# A nanobody against NADH-quinone reductase subunit B

The target is subunit B of the Na(+)-translocating NADH-quinone reductase from Shewanella, or possibly one domain of it. The site spans several strands, the adjoining loops and a short helical stretch, and it mixes acidic residues with histidines and a few basic and nonpolar side chains.

Target sequence: MTQQELIERFDAQTLAPTIINTADATHYLVGGEDELGNFYQLTAPNKRPLLYFSLDQAKTQLKQMGLTHAHFELCSAYDEMIGIEPQIADKSSIEIRF

Starting nanobody: QVQLVESGGGSVQAGGSLRLSCAASGSTSSIKAMGWFRQAPGKEREGVAALRTRSGRTYYADSVKGRFTVSLDNAKNTVYLQMNSLKPEDTALYYCAATTRFPSLLLEAETYAYWGQGTQVTVSA

Computed backbone of the complex, before any changes:
Amino acid sequence: MTQQELIERFDAQTLAPTIINTADATHYLVGGEDELGNFYQLTAPNKRPLLYFSLDQAKTQLKQMGLTHAHFELCSAYDEMIGIEPQIADKSSIEIRF
Amino acid sequence: QVQLVESGGGSVQAGGSLRLSCAASGSTSSIKAMGWFRQAPGKEREGVAALRTRSGRTYYADSVKGRFTVSLDNAKNTVYLQMNSLKPEDTALYYCAATTRFPSLLLEAETYAYWGQGTQVTVSA
Repeated sequence: MTQQELIERFDAQTLAPTIINTADATHYLVGGEDELGNFYQLTAPNKRPLLYFSLDQAKTQLKQMGLTHAHFELCSAYDEMIGIEPQIADKSSIEIRF
Repeated sequence: QVQLVESGGGSVQAGGSLRLSCAASGSTSSIKAMGWFRQAPGKEREGVAALRTRSGRTYYADSVKGRFTVSLDNAKNTVYLQMNSLKPEDTALYYCAATTRFPSLLLEAETYAYWGQGTQVTVSA
């Protein structure tokens, strides 16, 4: 999903801003979670995944999009291994402010 | 048009446990999130725990994480707060809250349109 599409969905309150730390803890994904728990990742215009290498980098991206908070969650190692779009495996989430 | 009825409050000694219940009635299929809030004397109301009704995603204040568990029984439209390892600082009036809008912040009182009357929890040393 593009940055503009995510901003529109955040403004419409159909996605909540979300940061996922990958199961190997090497990087972070930025995007939005819907009411069913599906994650929609921010991608480059060519649909290449955008990866962030610290929580601070991920927060900075959301700040640039006009946001002041996000949910922080962990990605399942199983989903990472099979190369399918990340799903949030842990049902518990942390609200972070910035 | 959602009504919320809390129960399960009471007095307990530090280290004890209580389970709060909140039964929802009315237009319950439109509820998107439910949460627990508390207010101690002289303090502002604060979010304690909440969940999204469709995904089951849960959210906790730092002060209660690991001690409290929020859960939902969809068949009964009832949200629970299991409170373990209670401390005197947990003494407060506990409120159940619900919203029919998709919330971005689940532990903010302004997010919720529907409120119960509250149930008292008192934890003695």

Residues are numbered sequentially along each chain, without an antibody numbering scheme. All structures and outcomes here are computed predictions, untested by experiment. Each variant is made from, and compared with, the best design so far, called the baseline.

## CDR2 and the target's loops

In the variant with leucine in place of the binder's Arg54 and phenylalanine in place of Leu106, the predicted hold on the target is weaker. Arg54 in CDR2 forms a salt bridge with target Glu35, while Leu106 in CDR3 hydrogen-bonds through its backbone to target Glu95. The variant cannot be placed reliably. Removing a positive charge beside Glu35 may be costly, but either swap could be responsible.

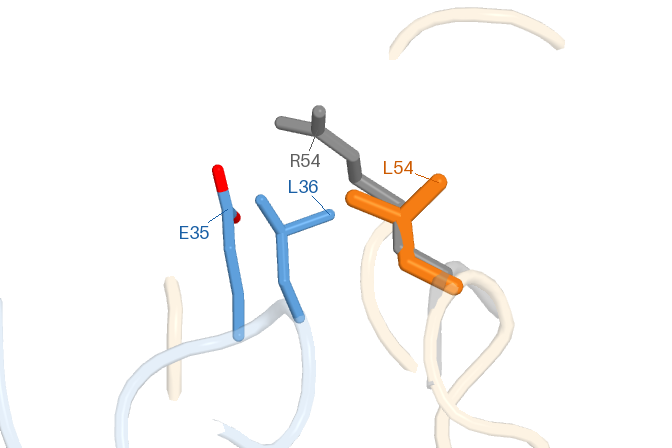
Leucine in place of Arg54 near target Glu35 and Leu36, with the old side chain gray, the new one orange and target residues blue. Only one of the repeated predictions is pictured each time, with dashes for its possible hydrogen bonds; the text goes by what most predictions agree on, which may be fewer bonds.

Carrying leucine in place of Thr58, the binder is expected to attach more firmly. Both residues make the same backbone hydrogen bonds with target Lys91 and Ser93, and the binder's Arg57 loses a contact with target Ile88, so the contacts do not explain the gain. Leu58 joins the baseline.

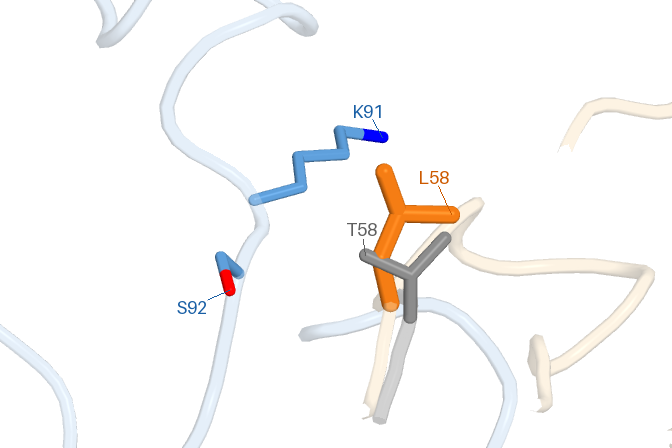
Leucine in place of Thr58, beside target Lys91 and Ser92.

## The histidines and their surroundings

Serine in place of Phe102 brings a large predicted loss in complex formation. This CDR3 ring lies against target Gln13 through Ala16, as well as Asp34 and Glu35. With serine, no dependable binding geometry emerges, probably because so small a side chain cannot cover that surface.

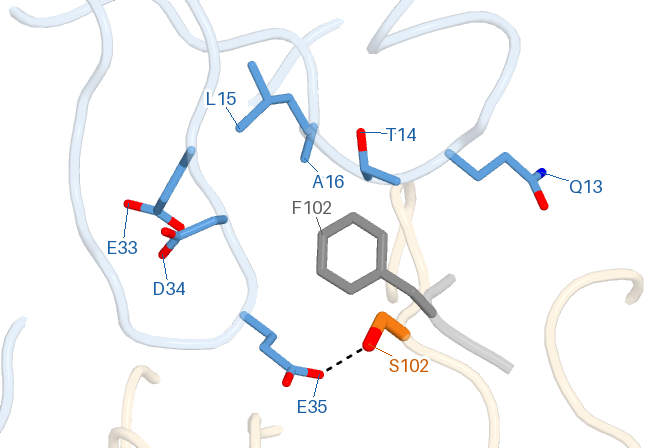
Serine in place of Phe102, with target Gln13 through Ala16 and Glu33 through Glu35.

Tyrosine in place of Leu58, with arginine in place of Ser104, renders the binder much less potent in the prediction. Leu58 pairs with the target backbone, and Ser104 hydrogen-bonds to target His69 and His71. The variant's position is uncertain. Arginine may be too long to fit beside the histidines, though tyrosine could also contribute.

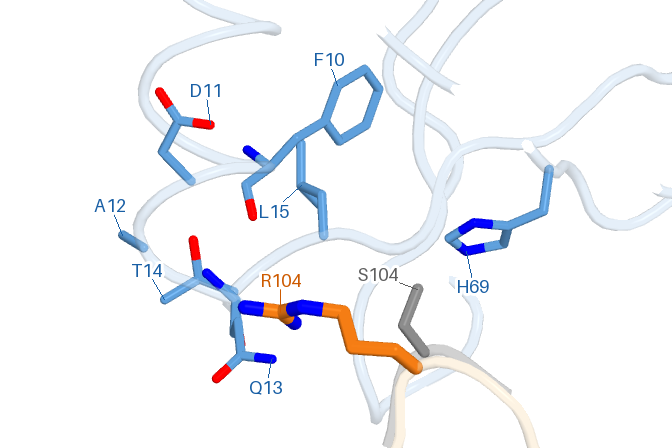
Arginine in place of Ser104, laid onto the earlier design's pose near target Phe10 through Leu15 and His69.

When glutamate in place of Tyr59 and aspartate in place of Ser104 are evaluated together, they help predicted binding. Glu59 keeps the tyrosine's hydrogen bond to target His71 and adds one to Ser93. Asp104 keeps the serine's bonds, adds a side-chain bond to His71 and rests against target Ala16 and His69. Elsewhere, the binder's Arg52 gains a salt bridge with target Glu33, while Leu106 loses its backbone bond.

Carboxylates are good partners for histidine donors, which may explain the gain, although the credit cannot be divided. Both swaps enter the baseline.

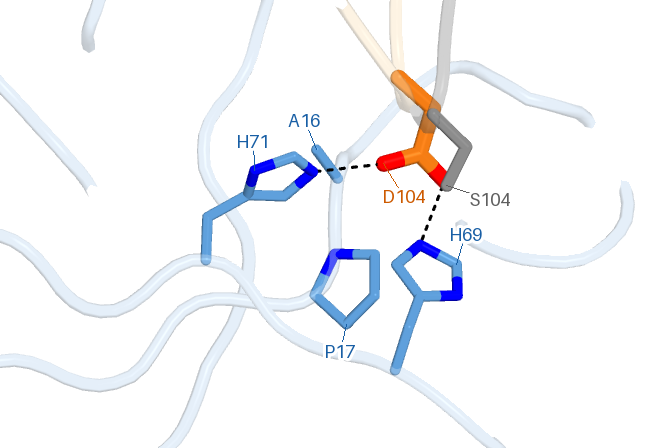
Aspartate in place of Ser104, among target Ala16, Pro17, His69 and His71.

With isoleucine in place of Ser55 and phenylalanine in place of Glu59, the modelled hold is far weaker. Ile55 touches target Leu36 and Gly37 but lacks the serine's backbone hydrogen bonds to Glu35 and Lys91. Phe59 lies against target His71, Ser93 and Glu95 without the glutamate's hydrogen bonds. Nonpolar contact seems a poor substitute for these polar links, despite new bonds from the binder's Arg52 and Leu106.

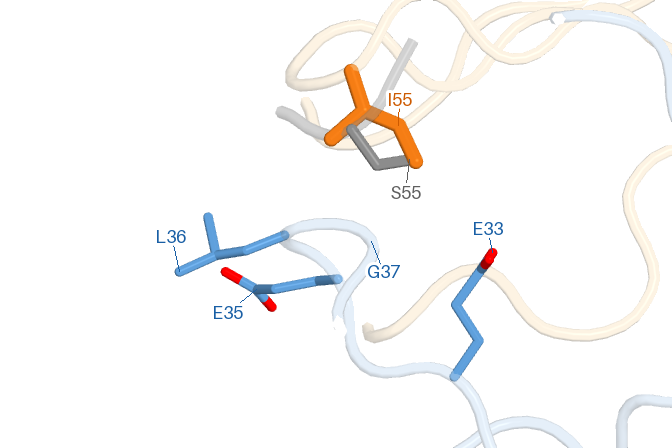
Isoleucine in place of Ser55, near target Glu33, Glu35, Leu36 and Gly37.

## The glutamates and the strand surface

Carrying serine in place of Gly56 and phenylalanine in place of Arg57, the binder is predicted to attach far less firmly. Gly56 only grazes target Lys91, but Arg57 forms salt bridges with target Glu33 and Glu73 and hydrogen-bonds to the Lys91 backbone. The variant finds no convincing placement. A neutral ring cannot pair with those acids, and losing glycine may also strain the loop.

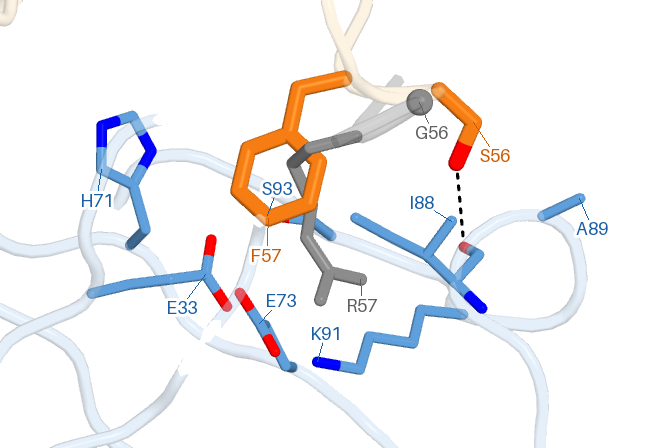
Phenylalanine in place of Arg57 and serine in place of Gly56, with target residues including Glu33, Glu73 and Lys91.

For tyrosine in place of Arg57 together with asparagine in place of Arg101, the computed consequence is a large loss. The complex is again poorly defined. Because Arg101 only brushes target Gln13, the missing salt bridges of Arg57 are the likelier cause.

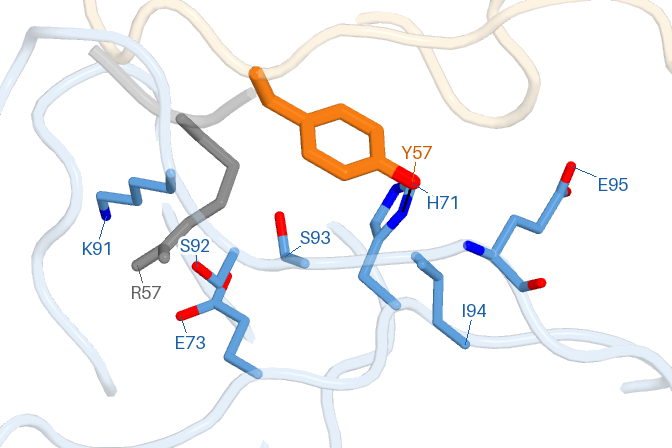
Tyrosine in place of Arg57, near target His71, Glu73 and Lys91 through Glu95.

Phenylalanine in place of Leu105 is expected to make the binder much less potent. Both side chains sit against target His69 and Glu95, so the contacts give no explanation. The rigid ring may simply suit this space less well than leucine does.

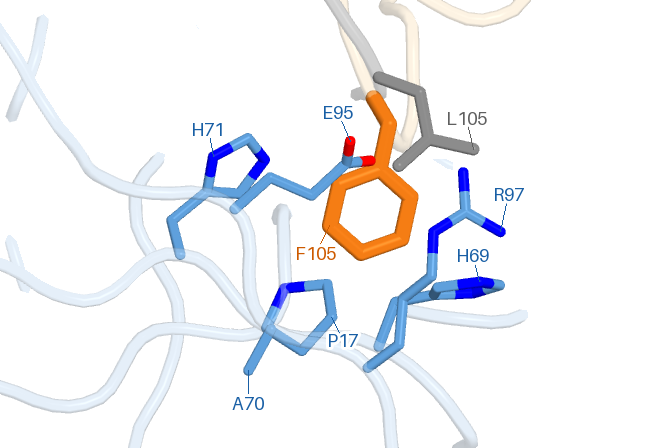
Phenylalanine in place of Leu105, with target residues including His69, Glu95 and Arg97.

Evaluated as a pair, threonine in place of Leu58 and asparagine in place of Glu108 greatly hurt predicted binding, leaving no trustworthy arrangement. Glu108 lies close to the like-charged target Glu95 but forms a salt bridge with target Arg97, which neutral asparagine cannot do. Threonine made the backbone bonds at position 58 in the starting design, so suspicion falls on the lost bridge, although the reversal may add to the cost.

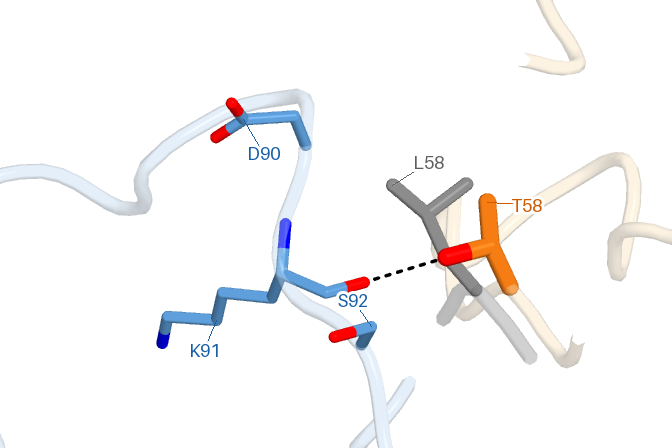
Threonine in place of Leu58, beside target Asp90, Lys91 and Ser92.

In the variant with aspartate in place of Arg57, the predicted hold is far weaker, and the binder has no clear position. This lone swap puts a negative charge where arginine bridged target Glu33 and Glu73. Together with the aromatic variants, it suggests that this spot needs a long, positive side chain.

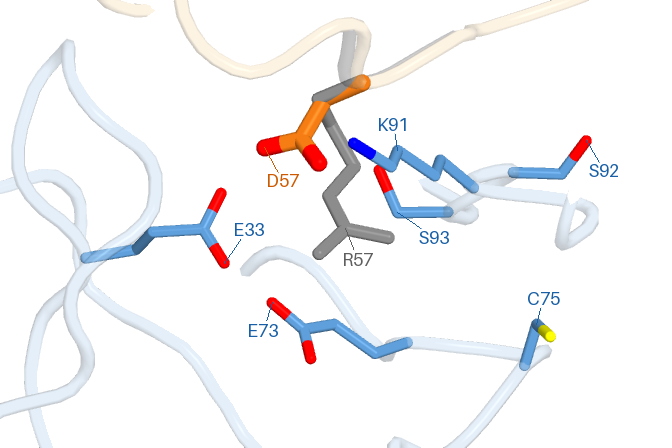
Aspartate in place of Arg57, laid onto the earlier design's pose near target residues including Glu33 and Glu73.

## Around target His69, His71 and Glu35

Carrying arginine in place of Gly56 and isoleucine in place of Leu105, the binder is expected to attach much less firmly. Its placement is unreliable. Arginine adds bulk and positive charge near target Lys91, while isoleucine branches closer to the backbone than the leucine that meets target His69 and Glu95. Either could disturb the fit.

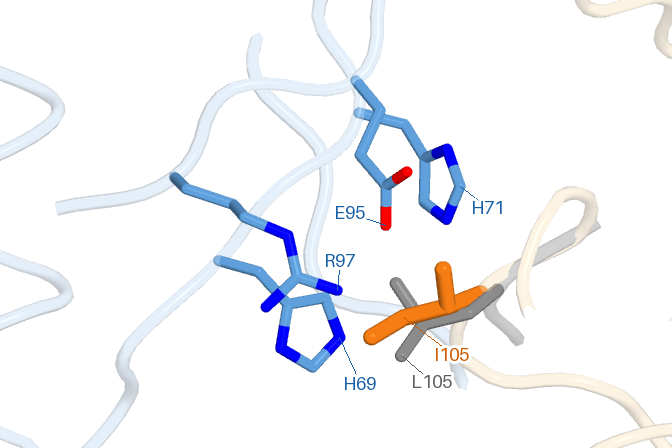
Isoleucine in place of Leu105, near target His69, His71, Glu95 and Arg97.

Threonine in place of Leu58, combined with phenylalanine in place of Asp104, brings a large computed loss and an ill-defined complex. Phenylalanine cannot reproduce the aspartate's side-chain hydrogen bonds to target His69 and His71. Like the arginine variant, this hints that position 104 has little room, though both also alter position 58.

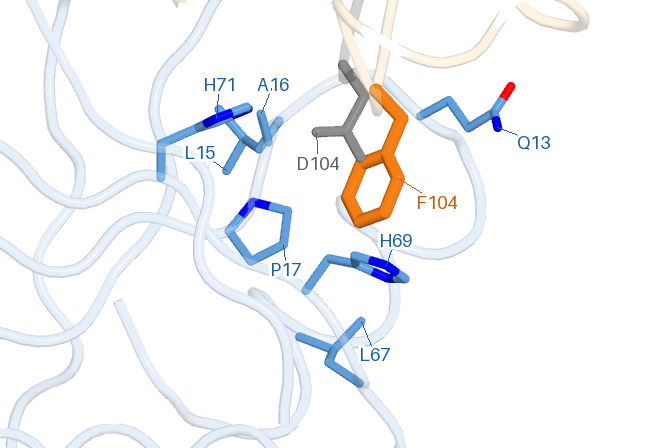
Phenylalanine in place of Asp104, with target residues including Ala16, His69 and His71.

Histidine in place of Arg52 and valine in place of Leu58 render the binder far less potent by prediction, with no settled pose. Arg52 reaches target Glu33 with a salt bridge and His71 with a hydrogen bond, and the shorter, mostly neutral histidine is unlikely to do both. Valine could in principle keep the backbone bonds of Leu58, but its share of the loss is unknown.

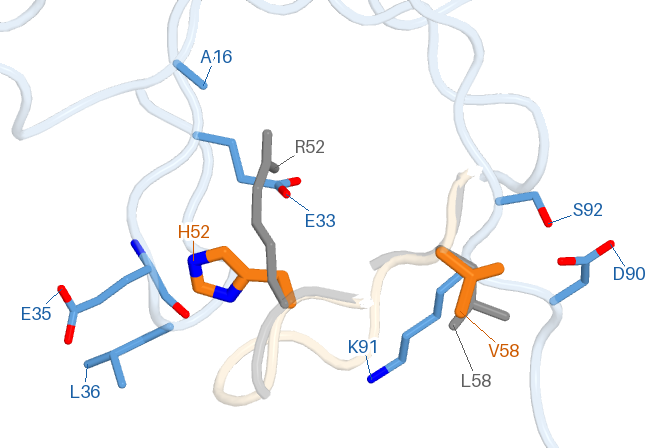
Histidine in place of Arg52 and valine in place of Leu58, laid onto the earlier design's pose near target residues including Glu33 and Lys91.

Evaluated together, arginine in place of Lys32 and lysine in place of Arg54 help predicted binding. Arg32 in CDR1 retains the salt bridge to target Glu35. Lys54 gives up the arginine's bridge but stays against Glu35 and now touches target Leu36, while small contacts shift elsewhere. Unlike the earlier leucine, lysine keeps a positive charge here, which may matter more than the bridge itself. The contacts do not show which swap helps, and both pass into the baseline.

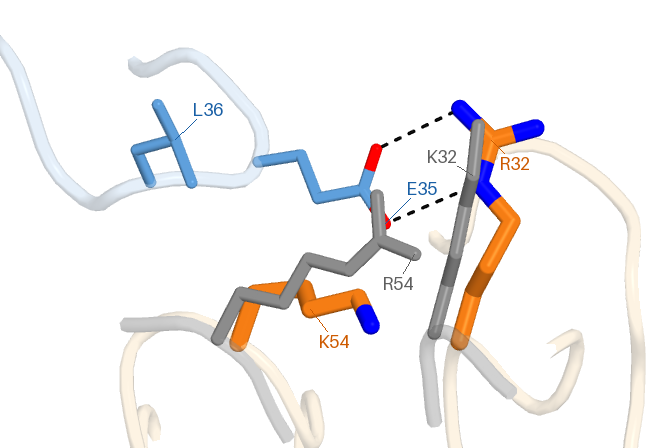
Lysine in place of Arg54 and arginine in place of Lys32, beside target Glu35 and Leu36.

With tyrosine in place of Ser55 and asparagine in place of Asp104, the modelled hold is far weaker and the binder's position is in doubt. Tyrosine may crowd the spot where Ser55 bonds through its backbone to target Glu35 and Lys91. Asparagine removes the charge beside target His69 and His71, but neutral serine was tolerated there, making tyrosine the stronger suspect.

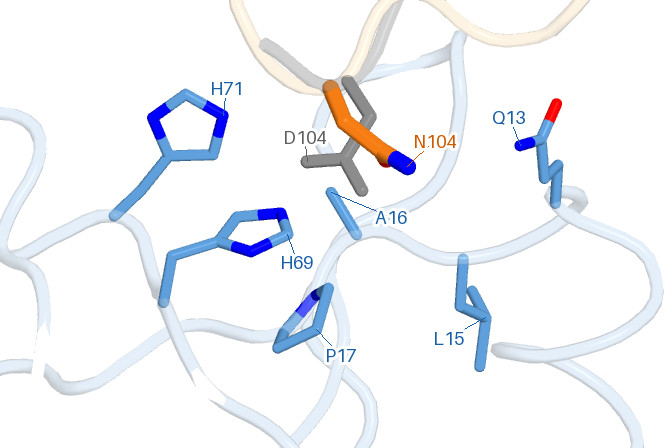
Asparagine in place of Asp104, with target residues including Ala16, His69 and His71.

## The whole complex

The best design carries Arg32, Lys54, Leu58, Glu59 and Asp104. It is predicted to bind far better than the starting nanobody, and its interface is modelled with confidence.

Final sequence: QVQLVESGGGSVQAGGSLRLSCAASGSTSSIRAMGWFRQAPGKEREGVAALRTKSGRLEYADSVKGRFTVSLDNAKNTVYLQMNSLKPEDTALYYCAATTRFPDLLLEAETYAYWGQGTQVTVSA

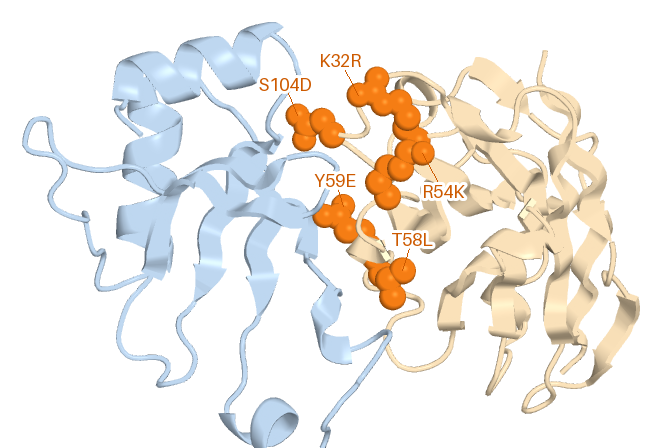
The final complex, with the target pale blue, the binder pale orange and side chains that differ from the start as orange spheres.

## What this target wants

The predictions favor positive side chains facing the target's acidic patch: Arg57 at Glu33 and Glu73, Arg52 at Glu33, and Arg32 with Lys54 at Glu35. Toward the target's histidines they favor the binder pair Glu59 and Asp104, and they support keeping Glu108 opposite target Arg97.

Shape matters as well. The favored binder has a broad ring at 102 covering target Gln13 through Ala16, leucine at 105 against His69 and Glu95, and leucine at 58, where the backbone pairs with target Lys91 and Ser93.

The clearest swaps to avoid, each tested alone, are aspartate at 57, serine at 102 and phenylalanine at 105. With less certainty, since the evidence comes from paired swaps, the predictions also disfavor larger residues at 55 and 56, bulky ones at 104, and loss of charge at 52, 54, 57, 59 or 108.